The target is a DUF6966 domain-containing protein from Sphingomonadaceae.

Target sequence: MALHPDVARLAETLEAMTILLKLHGDNGWAEQIERCRSSIAQSDYHGVDRLLCLYGGMGSLNDVILQSGGVAPGEDNERFDALRTDAWKKTNALARDGARGNGS

Starting binder, a nanobody numbered sequentially along its chain: QLQLVESGGGLVQPGGSLRLSCEASGFTFSEYIMYWYRQAPGKQRELVAFILTGGEPFYADSVKGRFTISRDNAKNTVYLQMNSLRPEDTAIYYCAKPLSILEPLEFYWGKGTPVTVSS

Folding the sequences together gives this model.
């Protein structure tokens, strides 16, 4: 069976985030995001829970700033913020659907 | 059979422009993020730009403001418009597709199209 469309759209958003993080030298966060994406793409809803936990508190995914040569480029960070917000919305939607369809 | 065929490369003077195309076949093009990479002699391949399935583009710092990536899902084609070319843009340019949605950080590569920027 092909990937559910909602899962596929979230996986795309997480792929973009991973690549953008790597492009800006943040391999640590890129690895964290890719772990979540891989689990989600394989229908392992532990990835949904893991991703939601990344958004909590100080020093979380919400605090990540992309750097280029020690400077935080405004456009890239606005684009990353859009991706991060979209991922949050989609992940929460899957958490609701998972509770109805697959459990968590 | 999966194919990525790049075209549009050539010799151009500094400050000039080229438009690269990559025609794709053998997979559902509209479902994948598409990538342009380049490789200069003696160097590793480096990401130039990528474009989401809905057309949102992203660029490496070295090409921002000069290069524009776009896609036409109806034609299974991704483009790279390269303006204000510099000698350091000299490279073989590769179109790339993720192996699968499950393995998106591994790529199937096109054959490449050479670009030389020289006075």
């Amino acid at each position: 069976m092909a990937l559910h469309p909602d899962v596929a759209r979230l996986a795309e958003t997480l792929e973009a985030m991973t690549i953008l993080l790597k492009l800006h030298g943040d391999n640590g966060w890129a690895e964290q995001i890719e772990r979540c994406r891989s689990s989600i793409a394989q229908s392992d809803y532990h990835g949904v829970d893991r991703l939601l936990c990344l958004y909590g508190g100080m020093g979380s995914l919400n605090d990540v700033i992309l750097q280029s040569g020690g400077v935080a480029p405004g456009e890239d960070n606005e684009r990353f913020d859009a991706l991060r917000t979209d991922a949050w919305k989609k992940t929460n939607a899957l958490a609701r659907d998972g509770a109805r369809g697959n459990g968590s | 059979q999966l194919q990525l065929v790049e075209s549009g490369g050539g010799l151009v003077q500094p400050g000039g422009s080229l438009r690269l195309s990559c025609e794709a076949s053998g997979f559902t093009f509209s479902e994948y993020i598409m990538y342009w990479y380049r490789q200069a002699p003696g160097k590793q391949r480096e990401l130039v730009a990528f474009i989401l399935t809905g057309g949102e583009p992203f660029y490496a710092d070295s090409v921002k403001g000069r290069f524009t990536i776009s896609r036409d899902n109806a034609k299974n084609t991704v483009y790279l418009q390269m303006n204000s070319l510099r000698p350091e843009d000299t490279a073989i340019y590769y179109c790339a597709k993720p192996l699968s949605i499950l393995e998106p950080l591994e790529f199937y590569w096109g054959k490449g199209t050479p670009v030389t920027v020289s006075s």

All structures and outcomes here were predicted rather than measured, and real binding may differ.

Candidate 1 changed the starting binder, which served as the first reference, by F to M at position 50 and F to L at position 58. It came out far behind in the prediction. In CDR2, F50 had rested against target A16 and I19, and F58 against target L20, R79 and L83. M50 kept only I19, while L58 gave up L83 and reached A16. Aromatic rings may cover this largely nonpolar helical surface better, though the two effects were not separated.

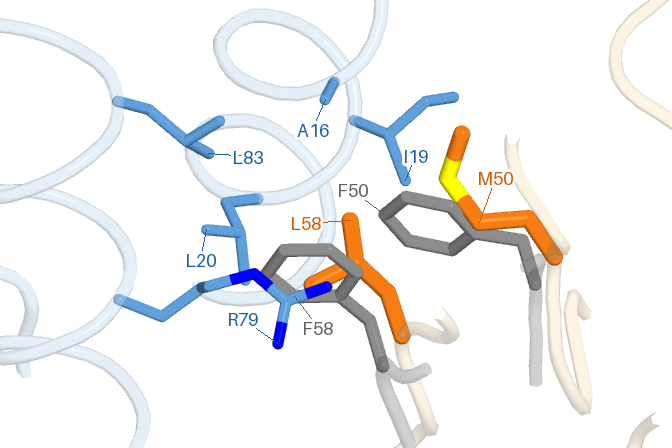
F to M at position 50 and F to L at position 58, with old side chains gray, new ones orange, and target A16, I19, L20, R79 and L83 blue. These views use one predicted model apiece and draw its polar contacts as dashes; the text goes by what most predictions agree on, which may be fewer bonds.

Candidate 2 combined Y to W at position 35 with L to I at position 105. Computed binding went down sharply. In the reference, Y35 of CDR1 hydrogen-bonded to target E15 and lay against I19, while L105 of CDR3 touched target T18, I19 and E34. The candidate could not be placed reliably on the target. Tryptophan is bulkier than tyrosine and lacks its hydroxyl, which offers one possible explanation.

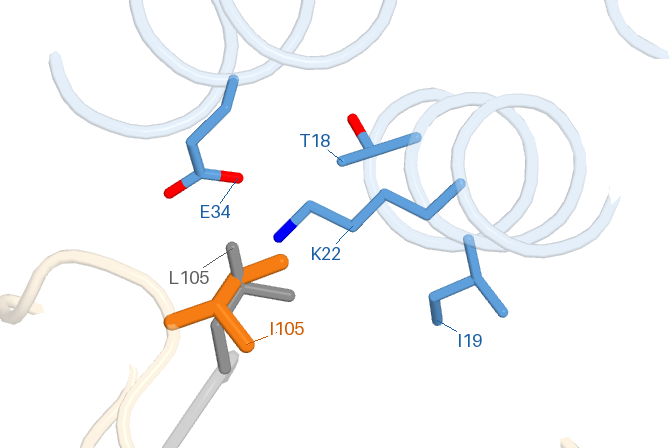
L to I at position 105, with target T18, I19, K22 and E34.

Candidate 3 carried L to D at position 52 and L to F at position 105. The pair was predicted to destabilize the complex greatly. L52 in CDR2 had only grazed target E12 and A16. No dependable binding geometry emerged, so repulsion between the new aspartate and E12, or crowding by the ring at binder position 105, remained conjecture.

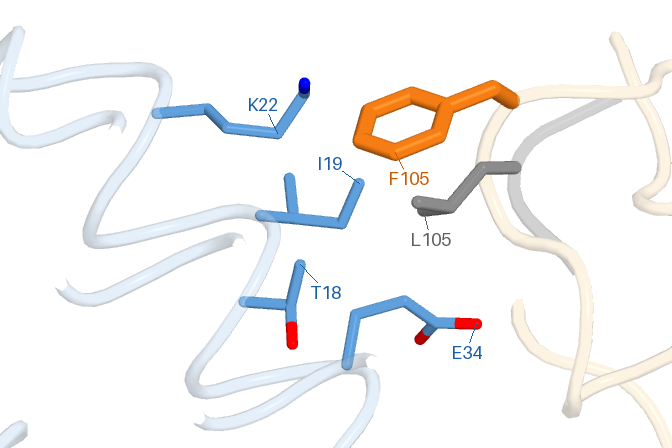
L to F at position 105, overlaid on the reference pose beside target T18, I19, K22 and E34.

Candidate 4 made one substitution in CDR1, I to K at position 33, and fell far behind in the prediction. I33 had sat against target E12 and E15. Lysine might seem a natural partner for these glutamates, but the model found no convincing arrangement for the complex. The site may need compact packing against their carbon atoms more than an opposite charge.

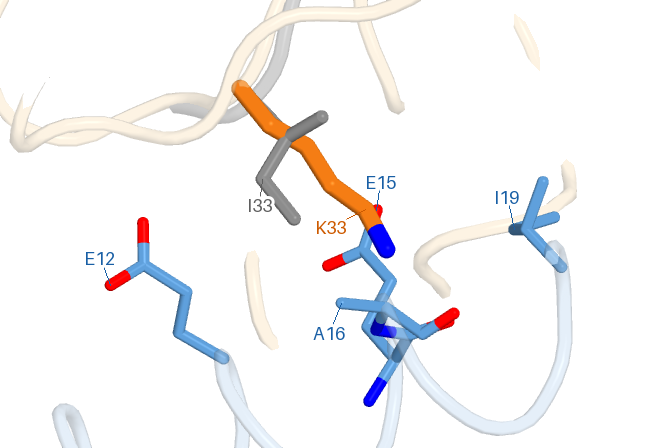
I to K at position 33, overlaid on the reference pose beside target E12, E15, A16 and I19.

Candidate 5 paired T to V at position 53 with F to L at position 58. Computed binding dropped steeply. T53 in CDR2 had hydrogen-bonded to target E12 through both backbone and side chain. Valine has a similar shape but no hydroxyl, and leucine offers less surface than the ring of binder F58. Either loss could have mattered, but the pose was too uncertain to tell.

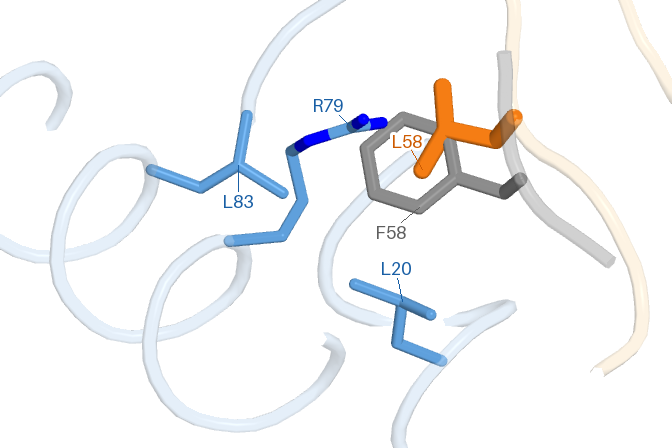
F to L at position 58, with target L20, R79 and L83.

Candidate 6 had I to K at position 33 and F to W at position 58. It was predicted to destabilize the complex severely, and its contacts could not be assigned with confidence. Because the lysine alone had already caused a large setback, this said little about whether tryptophan fits against target L20, R79 and L83.

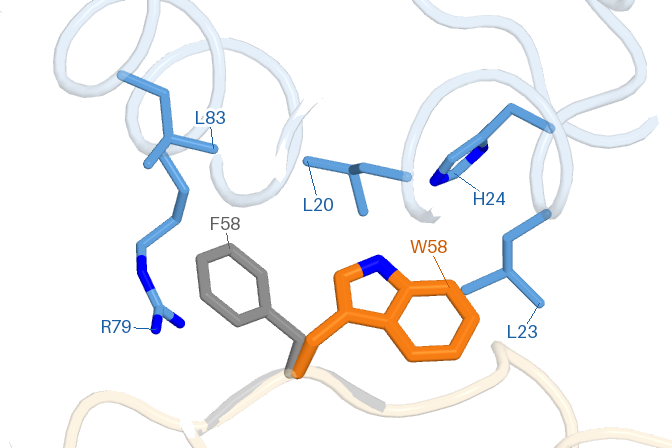
F to W at position 58, overlaid on the reference pose beside target L20, L23, H24, R79 and L83.

Candidate 7 altered CDR3 by E to Y at position 103 and L to I at position 105. It came out ahead in the prediction. E103 had made no lasting contact, whereas Y103 formed a backbone hydrogen bond with target R37. I105 kept the leucine's partners, target T18, I19 and E34, and added E15. Elsewhere, binder L52 settled against target E12 and binder I101 reached target L3, while binder P104 let go of target E15 and R37. Removing a negative charge may have helped the loop sit on this glutamate-rich face, but neither substitution could be credited alone. Both were carried forward in the new reference.

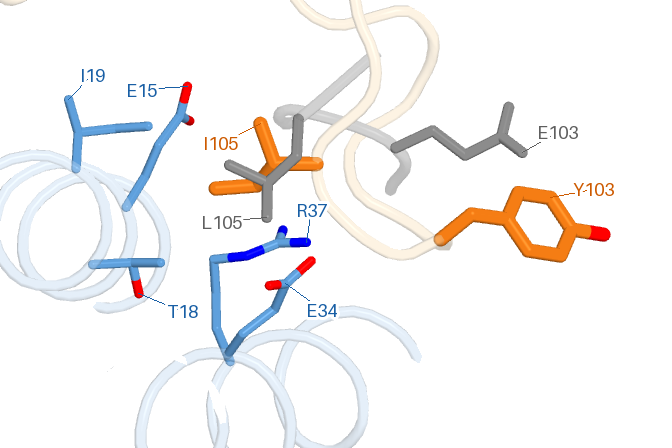
E to Y at position 103 and L to I at position 105, with target E15, T18, I19, E34 and R37.

Candidate 8 introduced Y to A at position 103 and I to E at position 105. Computed binding went far down. A103 lost the backbone hydrogen bond to target R37. E105 lost contact with target E15, T18 and I19 and held its negative charge close to target E34. Repulsion and reduced packing probably contributed, and renewed contacts from binder P104 did not compensate.

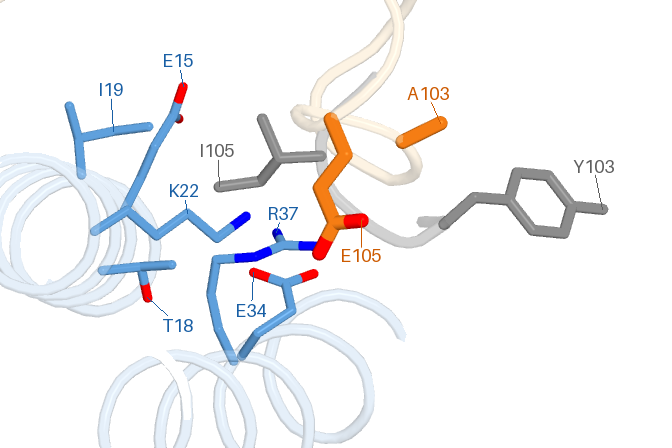
Y to A at position 103 and I to E at position 105, with target E15, T18, I19, K22, E34 and R37.

Candidate 9, I to T at position 33, was predicted to destabilize the complex substantially. Threonine still touched target E15 but no longer E12, and binder F50 lost contact with target L20. Although branched like isoleucine, threonine is smaller and more polar, and it seemed to fill this space less well.

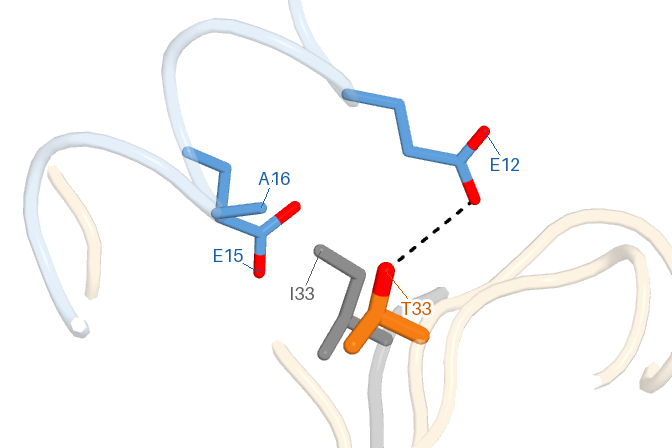
I to T at position 33, with target E12, E15 and A16.

Candidate 10 changed P to R at position 98, in CDR3. Computed binding went up. Proline had only brushed target E15, whereas arginine lay against it and formed salt bridges with both E15 and E34. These ion pairs apparently outweighed the nearby positive charge of target R37, as well as the contacts lost between binder L102 and target Q42 and between binder I105 and target E15. This candidate became the reference.

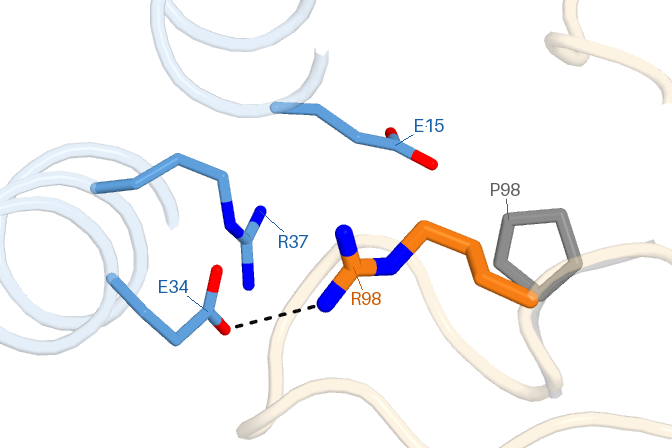
P to R at position 98, with target E15, E34 and R37.

With F to L at position 50, candidate 11 came out far behind in the prediction. Leucine kept the contact with target I19 but not A16, and binder I105 also slipped off I19. Methionine at position 50 had likewise missed A16, suggesting that this patch needs the breadth of a ring as well as a nonpolar side chain.

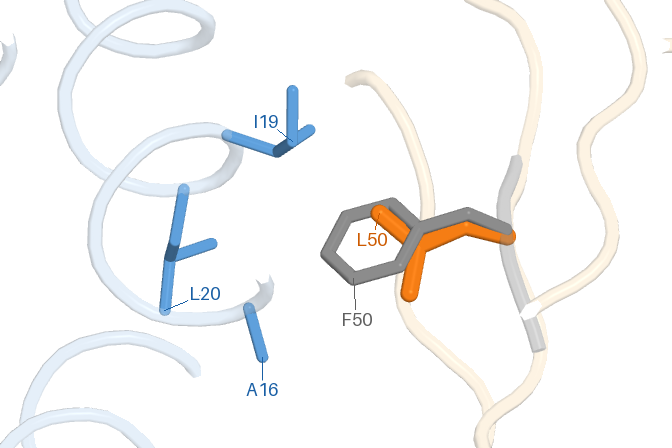
F to L at position 50, with target A16, I19 and L20.

Candidate 12 combined Y to A at position 35 with Y to N at position 103. The result was a large fall in computed binding. Alanine lost the hydrogen bond to target E15 and the packing against I19. Y103, which in this reference touched target Q42 as well as bonding to R37, gave way to an asparagine that merely skimmed target S38. Binder I105 also left target I19. With both loops losing contacts, the cost could not be apportioned.

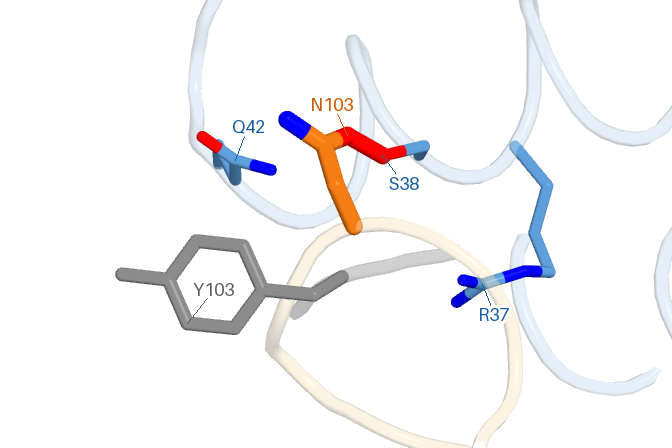
Y to N at position 103, with target R37, S38 and Q42.

Candidate 13, R to K at position 98, was predicted to destabilize the complex strongly. Lysine still lay against target E15 but formed neither salt bridge. Binder I105 lost its contact with target I19 and its backbone hydrogen bond to E34, although binder P104 now touched E34. Positive charge alone seemed insufficient: arginine's longer reach and broad guanidinium group probably let it span the two glutamates.

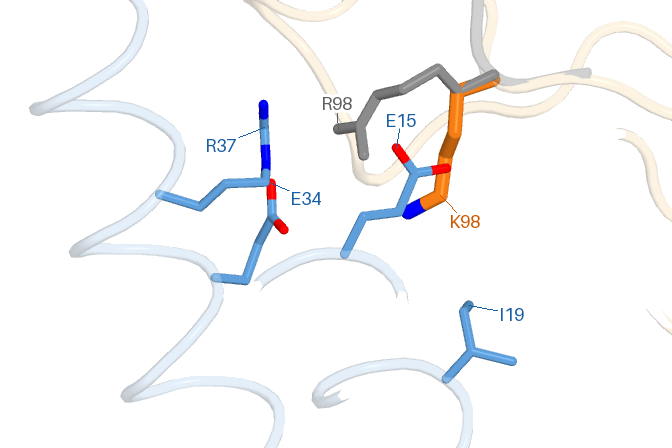
R to K at position 98, with target E15, I19, E34 and R37.

Candidate 14 brought together F to L at position 50 and R to K at position 98. It finished far behind in the prediction, with no trustworthy pose to inspect. Each substitution had been costly alone, and nothing suggested that one could offset the other.

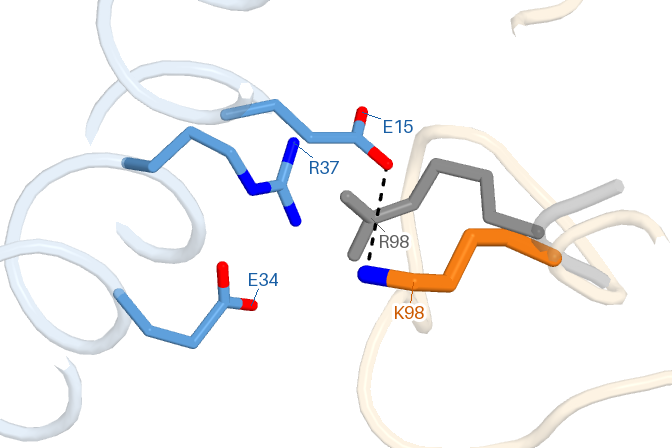
R to K at position 98, with target E15, E34 and R37.

Candidate 15 carried I to R at position 33 and R to Y at position 98. Computed binding went down heavily. The binder's placement was unresolved, leaving only chemistry as a guide. Tyrosine cannot make salt bridges with target E15 and E34, and arginine may have been too long and polar to replace binder I33 against target E12 and E15.

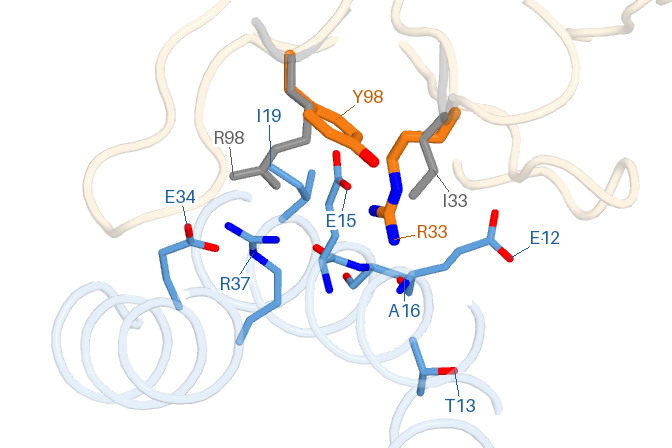
I to R at position 33 and R to Y at position 98, overlaid on the reference pose beside target residues including E12, E15, E34 and R37.

Candidate 16, Y to I at position 103, came out about level in the prediction. Isoleucine preserved the backbone hydrogen bond to target R37 but lost the contact with Q42, while binder L102 gained one with target M1. The aromatic ring thus appeared dispensable. Since glutamate, alanine and asparagine had all lacked that bond, a bulky, mostly nonpolar side chain may help position the backbone. The reference kept Y103.

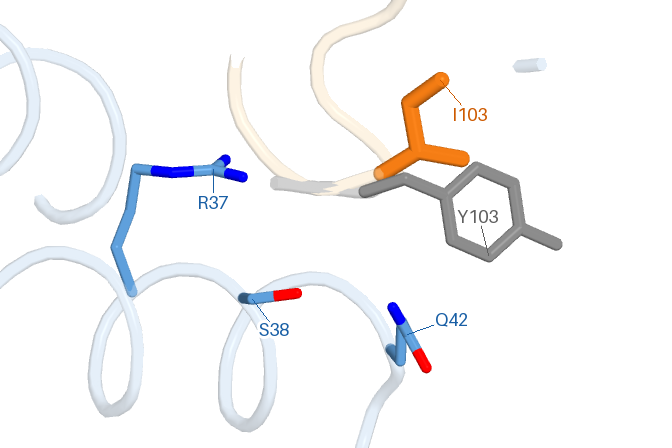
Y to I at position 103, with target R37, S38 and Q42.

Candidate 17 made two CDR3 substitutions, I to L at position 101 and I to L at position 105. Together they were predicted to stabilize the complex. L101 kept the backbone hydrogen bond to target R37 but no longer touched target L3. L105, a return to the starting residue, kept its packing and backbone bond with target E34 and traded I19 for K22. Binder L102 also reached target M1. The altered branching may have suited the loop, but these exchanges did not clearly explain the gain or show which substitution produced it. Both passed into the reference.

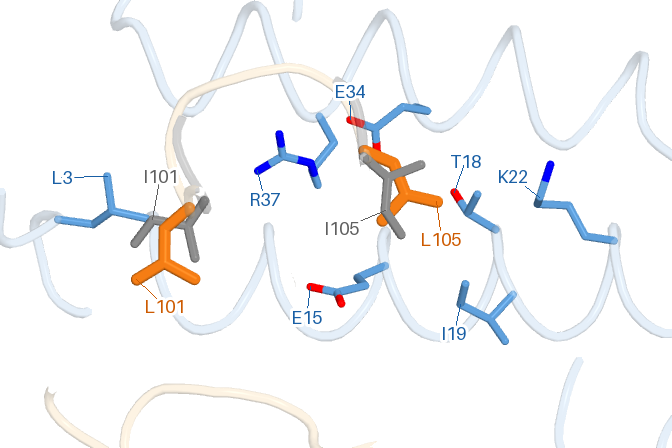
I to L at positions 101 and 105, with target residues including L3, I19, K22, E34 and R37.

Candidate 18 paired I to H at position 33 with F to V at position 107. It landed far behind in the prediction and gave no reliable structure of the complex. F107 in CDR3 had only marginal contact with target I19. A polar ring may have fitted poorly where binder I33 met target E12 and E15, though a role for F107 in supporting its loop could not be excluded.

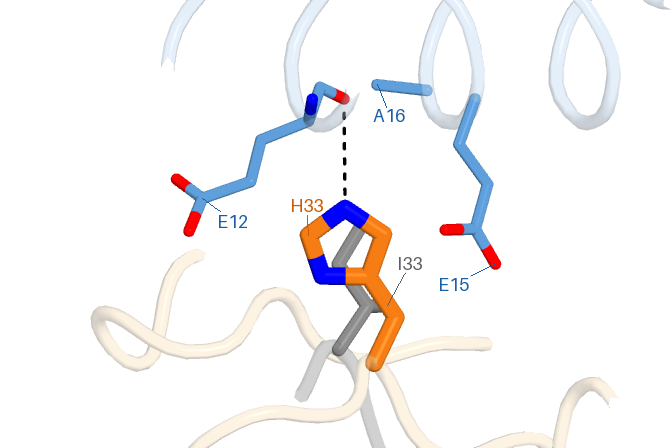
I to H at position 33, with target E12, E15 and A16.

The best design overall was candidate 17, which came out far ahead of the start in the prediction and had a confidently modelled interface. Its net substitutions all lay in CDR3: P to R at position 98, I to L at position 101 and E to Y at position 103.

Final sequence: QLQLVESGGGLVQPGGSLRLSCEASGFTFSEYIMYWYRQAPGKQRELVAFILTGGEPFYADSVKGRFTISRDNAKNTVYLQMNSLRPEDTAIYYCAKRLSLLYPLEFYWGKGTPVTVSS

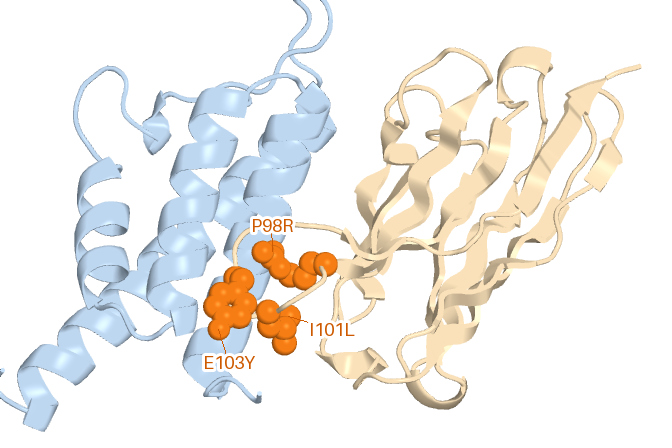
The whole final complex, with the target pale blue, the binder pale orange and side chains that differ from the start shown as orange spheres.

Against this target, the predictions favored aromatic cover for the nonpolar helical surface: binder F50 on target A16, I19 and L20, and binder F58 on target L20, R79 and L83. Around target E12 and E15, they favored nonpolar packing from binder I33 and retained the hydrogen-bonding hydroxyls of Y35 and T53. Positions 35, 53 and 58 were changed only alongside others, so their individual needs were less certain. Salt bridges from binder E56 to target R79 and from binder K64 to target D76 were present but untested.

In CDR3, the predictions favored arginine at position 98 to bridge target E15 and E34, tyrosine or isoleucine at 103, and leucines together at 101 and 105, with backbone hydrogen bonds tying the loop to target E34, R37, S38 and Q42. They disfavored charged or polar residues at binder position 33, nonaromatic replacements at 50 and lysine at 98. On the weaker evidence of paired substitutions, they also argued against small residues at 103 and acidic ones at 52 or 105, beside the target's glutamates.